The target is a nuclear transport factor 2 family protein from Thermomonosporaceae. The site on it is a glycine-rich strand, together with the neighboring strands and loops.

Target sequence: MNDHEVHEECLRLLRDGLPDPAPDTFDEGRDYLPLGLDKDGDVAVVTFLHQWGDGPPGASAFIEGWTFHRRDGEWMELGGAGGSAPEEPLARRSSGEMGRYLQKYGSGRTVRNANRLLPWGAKWVNEARLRVSAEVARVRVGKRLLDVPRHGHIVIVWSARRGPVVEALAADGAVLDALDLDRAPVPAARPQL

The starting design is a 63-residue minibinder: GRYWITIIYTDKKTGEKYVTPIKEYIVVLSDRDLEIQAAEIKKDSENDDYDVEIILTPAEGNN

Here is the predicted structure of the unmutated complex.
């Protein structure tokens, strides 16, 4: 999928939403599928799962997210980020298999005011790529309550300086786990201590 | 274009280096955005224990 095709697909998804039910396989002749979408006010993110080929060396699959902000009623592309997909990305895994109920496996941010005159005035579109275990029925982000697609992938977008707290909820509403997106970056790039 | 992210951490106390595997990338729409993103990745990776260097490698060369 080239960059023009990505742009047009993202705009369609932002307009029409993700497929329901969520894909559990790739369509014939297609090496990507839409994985996640989030909108929060004037910012948005769309993620795709890609098959092996053009991803990180040694990865069997990778996930790419694209960020947008709204200008004059239009979604404007800002850029994106991606990386290796977690293991068996289309399977709904138990907490026993994941080792936890809620996992952040990627994140990124893009500047939305690159032409600013003042160096301290940077404004961002931030995203975090999350996976929840099979026991998680809903995800709460501040006042928003999000349904969990069958593959368990949730992407969260925000533009505020501080990241939100994300809560993984059981079917009965009990909080199984929580993650503060402001404090717990994915450690994929840091040495083990 | 797409750029692989490599981070080199140098332990300030021991001088020992740790190089991240190539697992993550950014997608930027212009060279100006690339410079901005490189600076921000460095800022996000900075800490009291390690000196940090960021290397961005074009991924499009795999075509």
């Amino acid at each position: 999928m080239n960059d023009h095709e990505v742009h047009e697909e993202c705009l369609r998804l932002l307009r029409d939403g993700l497929p329901d039910p969520a894909p559990d396989t790739f369509d014939e002749g297609r090496d990507y599928l839409p994985l996640g979408l989030d909108k929060d006010g004037d910012v948005a993110v769309v993620t795709f799962l890609h098959q092996w080929g053009d991803g990180p060396p040694g990865a069997s699959a990778f996930i790419e997210g694209w960020t947008f902000h709204r200008r004059d009623g239009e979604w404007m592309e800002l850029g994106g980020a991606g990386g290796s997909a977690p293991e068996e990305p289309l399977a709904r895994r138990s907490s026993g298999e994941m080792g936890r109920y809620l996992q952040k496996y990627g994140s990124g941010r893009t500047v939305r005011n690159a032409n600013r005159l003042l160096p301290w005035g940077a404004k961002w579109v931030n995203e975090a790529r999350l996976r929840v275990s099979a026991e998680v029925a809903r995800v709460r982000v501040g006042k928003r309550l999000l349904d969990v697609p069958r593959h368990g992938h949730i992407v969260i977008v925000w533009s505020a300086r501080r990241g939100p707290v994300v809560e993984a909820l059981a079917a009965d509403g009990a909080v199984l786990d929580a993650l503060d997106l402001d404090r717990a970056p994915v450690p994929a790039a840091r040495p083990q201590l | 274009g797409r750029y692989w992210i490599t981070i080199i951490y140098t332990d300030k106390k021991t001088g020992e280096k740790y190089v991240t595997p190539i697992k993550e990338y950014i997608v930027v729409l212009s060279d100006r955005d690339l410079e901005i993103q490189a600076a921000e990745i460095k800022k996000d990776s900075e800490n009291d224990d390690y000196d940090v260097e960021i290397i961005l490698t074009p991924a499009e060369g795999n075509n």

All structures and binding effects described here come from computation, not experiment. In the starting model, the binder's third strand makes backbone hydrogen bonds with target Gly80 and Gly82, while its helix lies against target Arg109, Val111, Ala114 and Trp124. Each round mutates the template, meaning the best design so far, and is judged against it.

Round 1 makes the mutation I26E in the third strand. The variant's predicted affinity is far lower than the template's. Binder Ile26 only grazes target Gly80 and Ala81, and the variant has no reliable bound structure, so direct contacts do not explain the drop. A charge may be poorly tolerated in place of this hydrophobic side chain, unsettling the strand that pairs with the target.

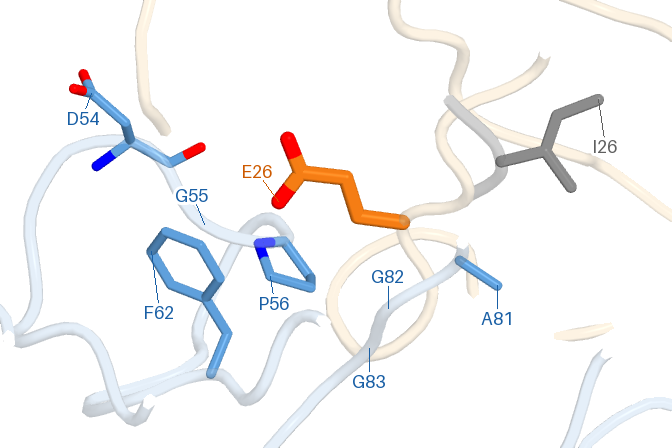
I26E is laid onto the template's pose near target Gly55, Phe62, Ala81 and Gly82, with the old side chain gray, the new one orange and target residues blue. Throughout, dashed lines are the polar contacts of just the one model drawn; some don't hold up in repeat predictions, and the text doesn't count them.

Round 2 combines Y25R, in the same strand, with L29F in the following loop. The pair leaves a far weaker predicted binder. In the template, Tyr25 hydrogen-bonds to target Glu64 and lies over Gly82 and Gly83, while binder Leu29 rests against target Glu77 and Leu78. Arginine might look like a good partner for Glu64, but the variant cannot be placed with confidence, and the loss cannot be assigned to either mutation.

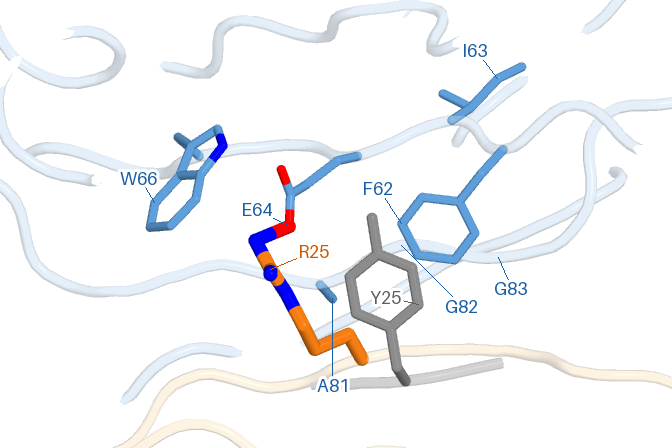
Y25R is shown with target Phe62, Glu64, Trp66 and Gly82.

Round 3 tries Y25W alone. Introducing it lowers the computed affinity. Again no dependable pose emerges. Glycines expose a flat stretch of backbone that suits an aromatic ring, but the bulkier indole may fit there less easily than tyrosine.

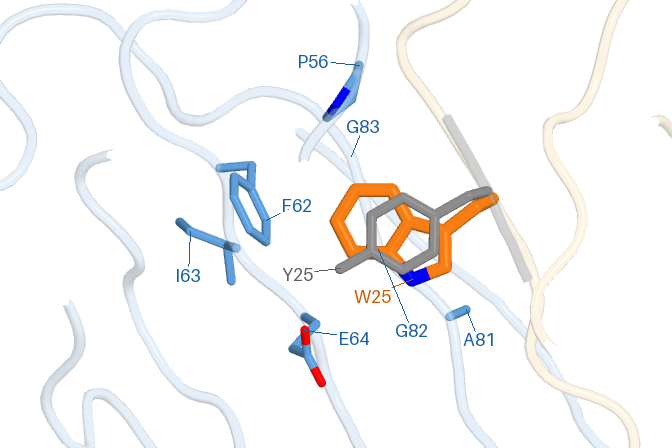
Y25W is shown with target Pro56, Phe62, Glu64 and Gly82.

Round 4 places T20Y in a binder loop. Predicted affinity seems about the same as the template's. Thr20 touches target Ala189, whereas the tyrosine reaches Pro191, and binder Asp33 picks up contact with target Val111. The rearrangement brings no evident benefit, so the starting design remains the template.

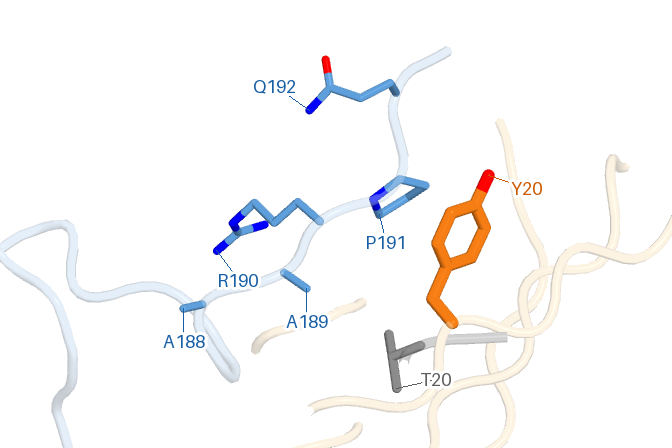
T20Y is shown with target Ala189, Arg190 and Pro191.

Round 5 makes V27I in the third strand. It leaves a far stronger predicted binder and becomes the template. Like valine, Ile27 holds a backbone hydrogen bond to target Gly80 and packs against Gly80 and Trp66, but it also reaches Glu64. Both side chains are beta-branched and suit a strand, so the extra carbon probably fills a gap without disturbing the pairing.

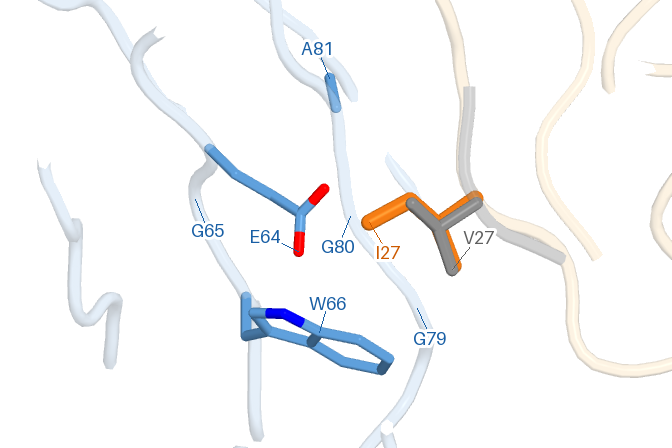
V27I is shown with target Glu64, Trp66 and Gly80.

Round 6 pairs the loop mutations K23N and L29G. Introducing them lowers the modelled affinity. Asn23 keeps the backbone hydrogen bond that lysine makes to target Ser84, but Gly29 gives up leucine's packing against target Glu77 and Leu78. That loss, perhaps with added flexibility, is the likelier cause, although neither mutation is tested alone.

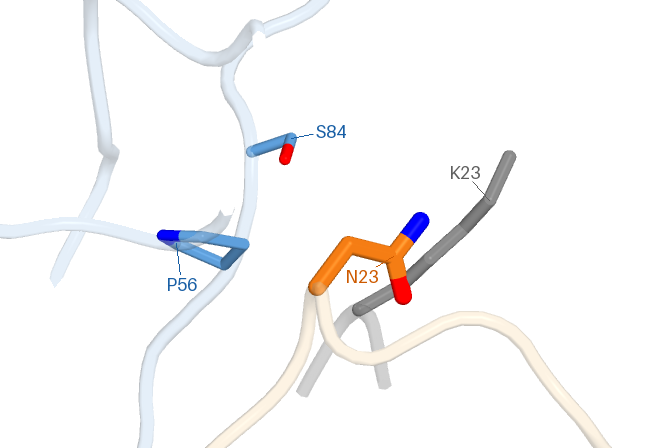
K23N is shown with target Pro56 and Ser84.

Round 7 puts R2Y in the first strand. Compared with the template, the variant has far lower predicted affinity. Binder Arg2 forms salt bridges with target Asp3 and Glu64, which a neutral tyrosine cannot reproduce. Losing this charge pairing is a plausible explanation, though the variant yields no trustworthy pose to inspect.

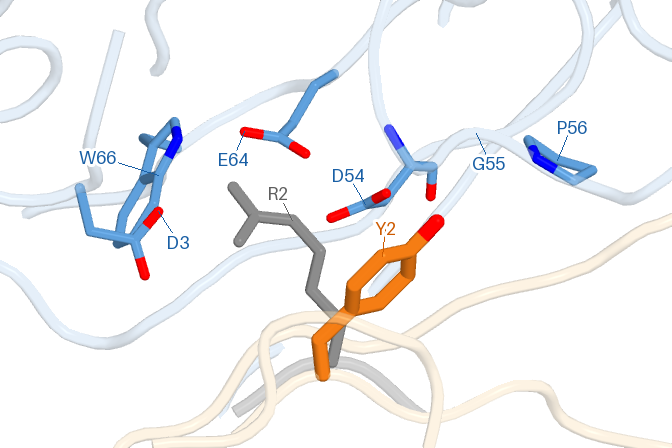
R2Y is laid onto the template's pose near target Asp3, Glu64 and Trp66.

Round 8 combines E24D in the third strand with Y50Q in the fourth. They leave a stronger predicted binder, and both enter the template. Binder residue 24 only skims target Gly82 and Gly83 before and after. Tyr50 packs against target Arg190 and Pro191, whereas Gln50 merely brushes Pro191. These contacts do not explain the gain, and neither mutation can take the credit alone.

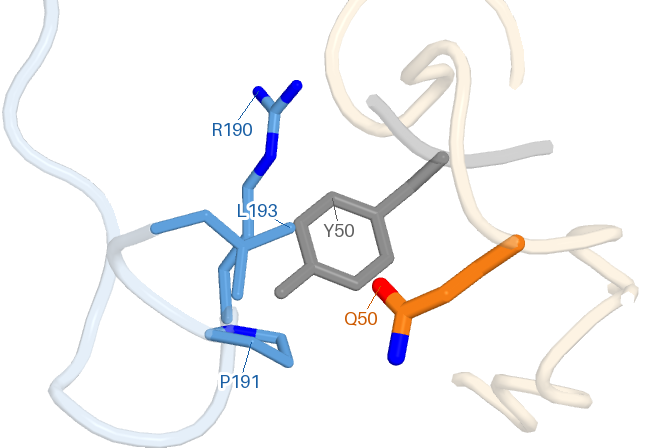
Y50Q is shown with target Arg190, Pro191 and Leu193.

Round 9 makes D33Q in the helix. Introducing it raises the computed affinity, and it is carried forward. Gln33 keeps aspartate's contact with target Val111 and adds a hydrogen bond to the backbone of Leu78. Glutamine is longer and, unlike aspartate, can donate a hydrogen bond, which may explain the improvement. One turn along, binder Gln37 also gains packing against target Thr110 and Val111 and a hydrogen bond to the Val111 backbone.

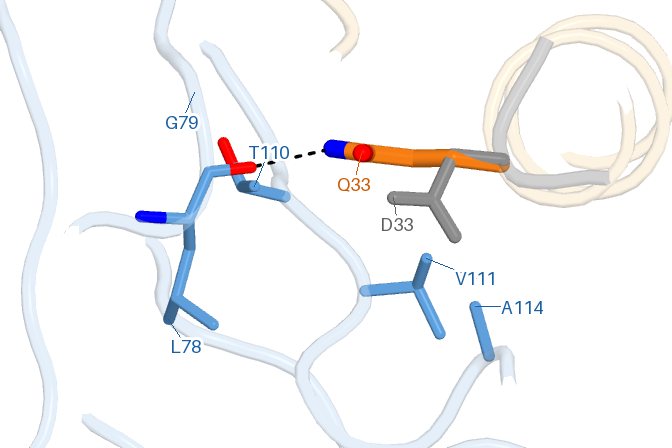
D33Q is shown with target Leu78, Thr110 and Val111.

Round 10 places N47E in a loop. The variant's predicted affinity appears level with the template's, which is retained. Asn47 has no lasting contact with the target, while Glu47 forms a salt bridge with target Arg190. Such a bridge may repay little more than the cost of taking its charges out of water and restraining them.

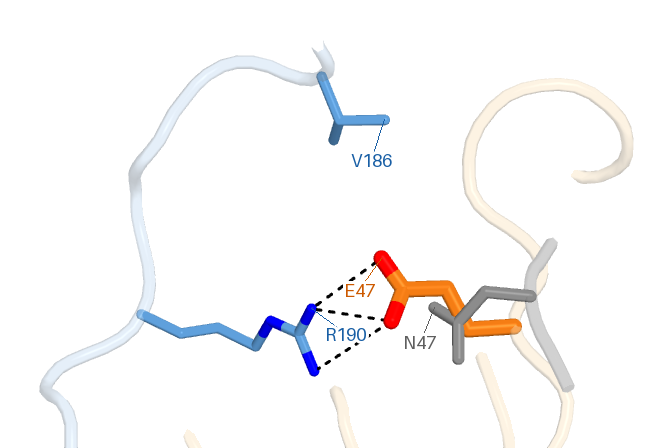
N47E is shown with target Val186 and Arg190.

Round 11 makes Y9F in the first strand. It leaves a binder predicted to be about equally good, and is not kept. Tyr9 rests on target Ala189, and phenylalanine extends that contact to Pro187 and Ala188. The hydroxyl looks dispensable, and wider contact with this target loop seems to add little.

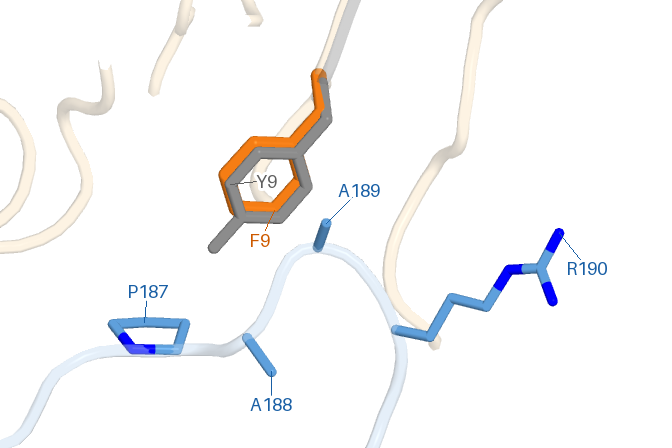
Y9F is shown with target Pro187, Ala188 and Ala189.

Round 12 tries Q37E in the helix. Introducing it keeps the modelled affinity about the same. Glutamate loses the hydrogen bond to the backbone of target Arg109 and the contact with Thr110, but still bonds to the Val111 backbone and packs against Val111 and Trp124. What remains is apparently enough, though the template keeps Gln37.

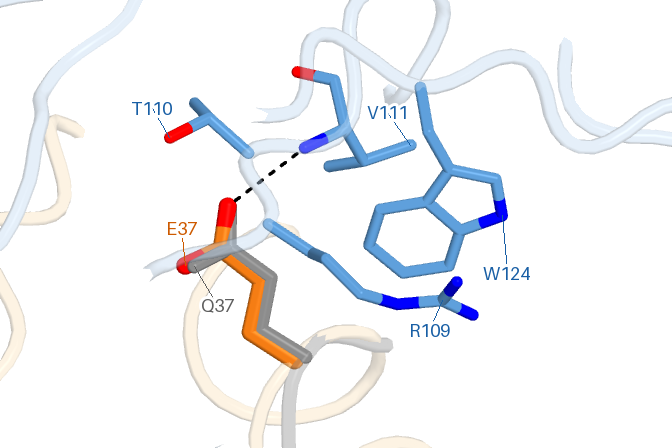
Q37E is shown with target Arg109, Thr110, Val111 and Trp124.

Round 13 makes Q33M, also in the helix. Predicted affinity is much like the template's, so glutamine stays. Met33 packs against target Val111 without the hydrogen bond to Leu78. This qualifies the reading of round 9: the benefit there may come from a longer, uncharged side chain more than from that particular bond.

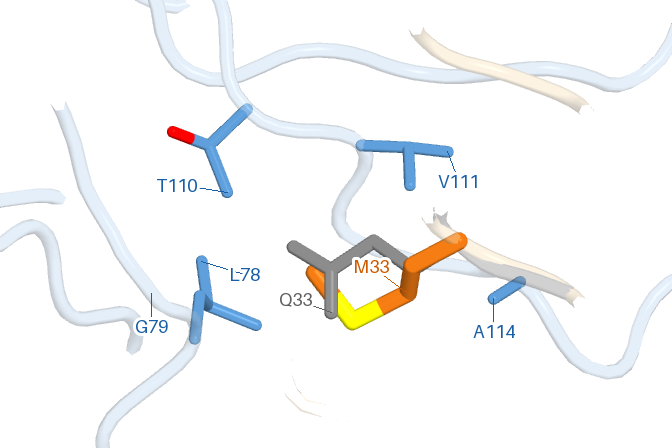
Q33M is shown with target Leu78, Val111 and Ala114.

Round 14 puts Y25T in the third strand. It leaves a far weaker predicted binder. Threonine still touches target Phe62 and hydrogen-bonds to the Gly82 backbone, but loses tyrosine's hydrogen bond to Glu64 and its packing on Pro56, Glu64, Gly82 and Gly83. The pose shifts: binder Trp4 meets target Trp52, while binder Ile22 and Lys23 part from target Pro57 and Ser84, respectively. The ring probably helps seat this whole edge of the binder.

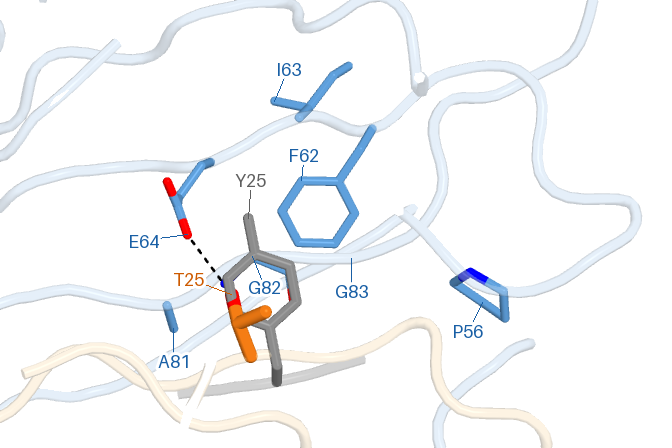
Y25T is shown with target Pro56, Phe62, Glu64 and Gly82.

Round 15 combines Y25W with the helix mutation E40L. Introducing them lowers the computed affinity. Here Trp25 keeps tyrosine's contacts and adds target Gly55. Leu40 still packs against target Arg109 and Trp124, but lacks glutamate's salt bridges to Arg109 and Arg161. Binder Arg32 also trades packing on target Ala114 for hydrogen bonds to the backbones of Ala114 and Leu117. The lost bridges may matter, but Y25W alone fares worse in round 3, so E40L cannot be singled out.

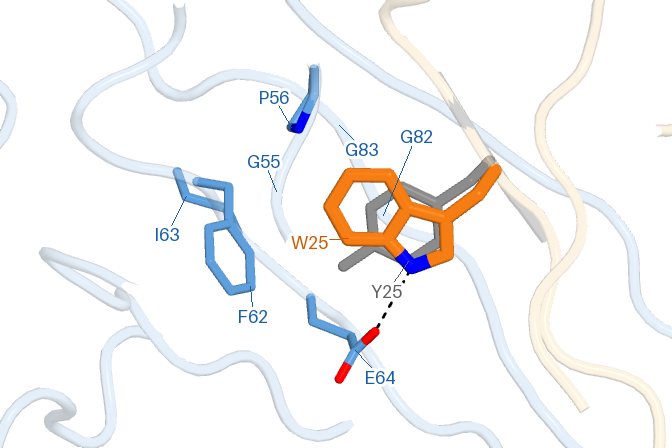
Y25W is shown with target Gly55, Pro56, Phe62 and Glu64.

Round 16 makes R32V in the helix. The variant's predicted affinity is about the same as the template's, and it is not adopted. Valine touches target Ala114 just as arginine does, suggesting that the charge is unnecessary. Binder Tyr25 loses contact with target Gly83, and binder Gln37 its hydrogen bond to the target Arg109 backbone, at no apparent cost.

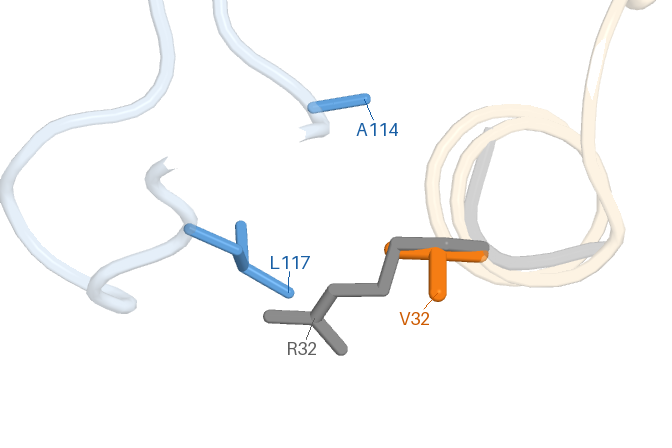
R32V is shown with target Ala114 and Leu117.

The best design overall is the round 9 variant, carrying E24D, V27I, D33Q and Y50Q. It is predicted to bind far better than the start, and its interface is modelled with confidence.

Its sequence is: GRYWITIIYTDKKTGEKYVTPIKDYIIVLSDRQLEIQAAEIKKDSENDDQDVEIILTPAEGNN

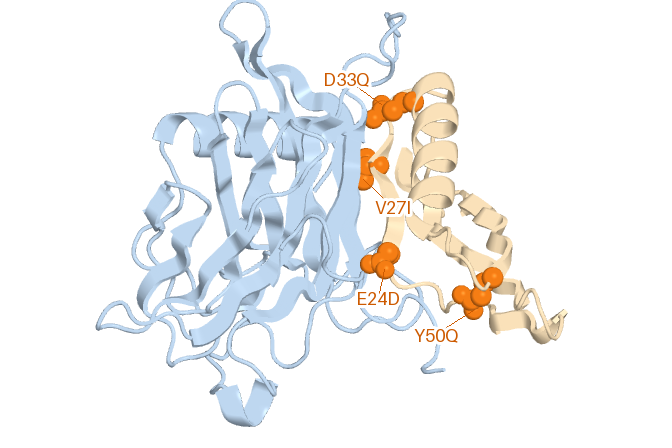
The final complex shows the target in pale blue and the binder in pale orange, with side chains that differ from the start as orange spheres.

The predictions favor a binder whose third strand pairs with target Gly80 and Gly82, with tyrosine at position 25 covering the glycine-rich surface and bonding to target Glu64, and isoleucine at 27 reaching target Glu64 and Trp66. Around that core, they favor arginine at 2 opposite target Asp3 and Glu64, isoleucine at 26 and, less certainly, leucine at 29. On the helix, they prefer a long, neutral side chain at 33 against target Val111, and possibly glutamate at 40 facing target Arg109 and Arg161. Binder Asp24 and Gln50 are supported only as a pair.

Binder positions 9, 20, 32, 37 and 47 tolerate the substitutions tried, and extra contacts with the target loop around Ala189 bring no predicted gain. The models argue against an acid at 26, against exchanging the charge at 2 for tyrosine, and against replacing Tyr25 with either a small side chain or a larger ring.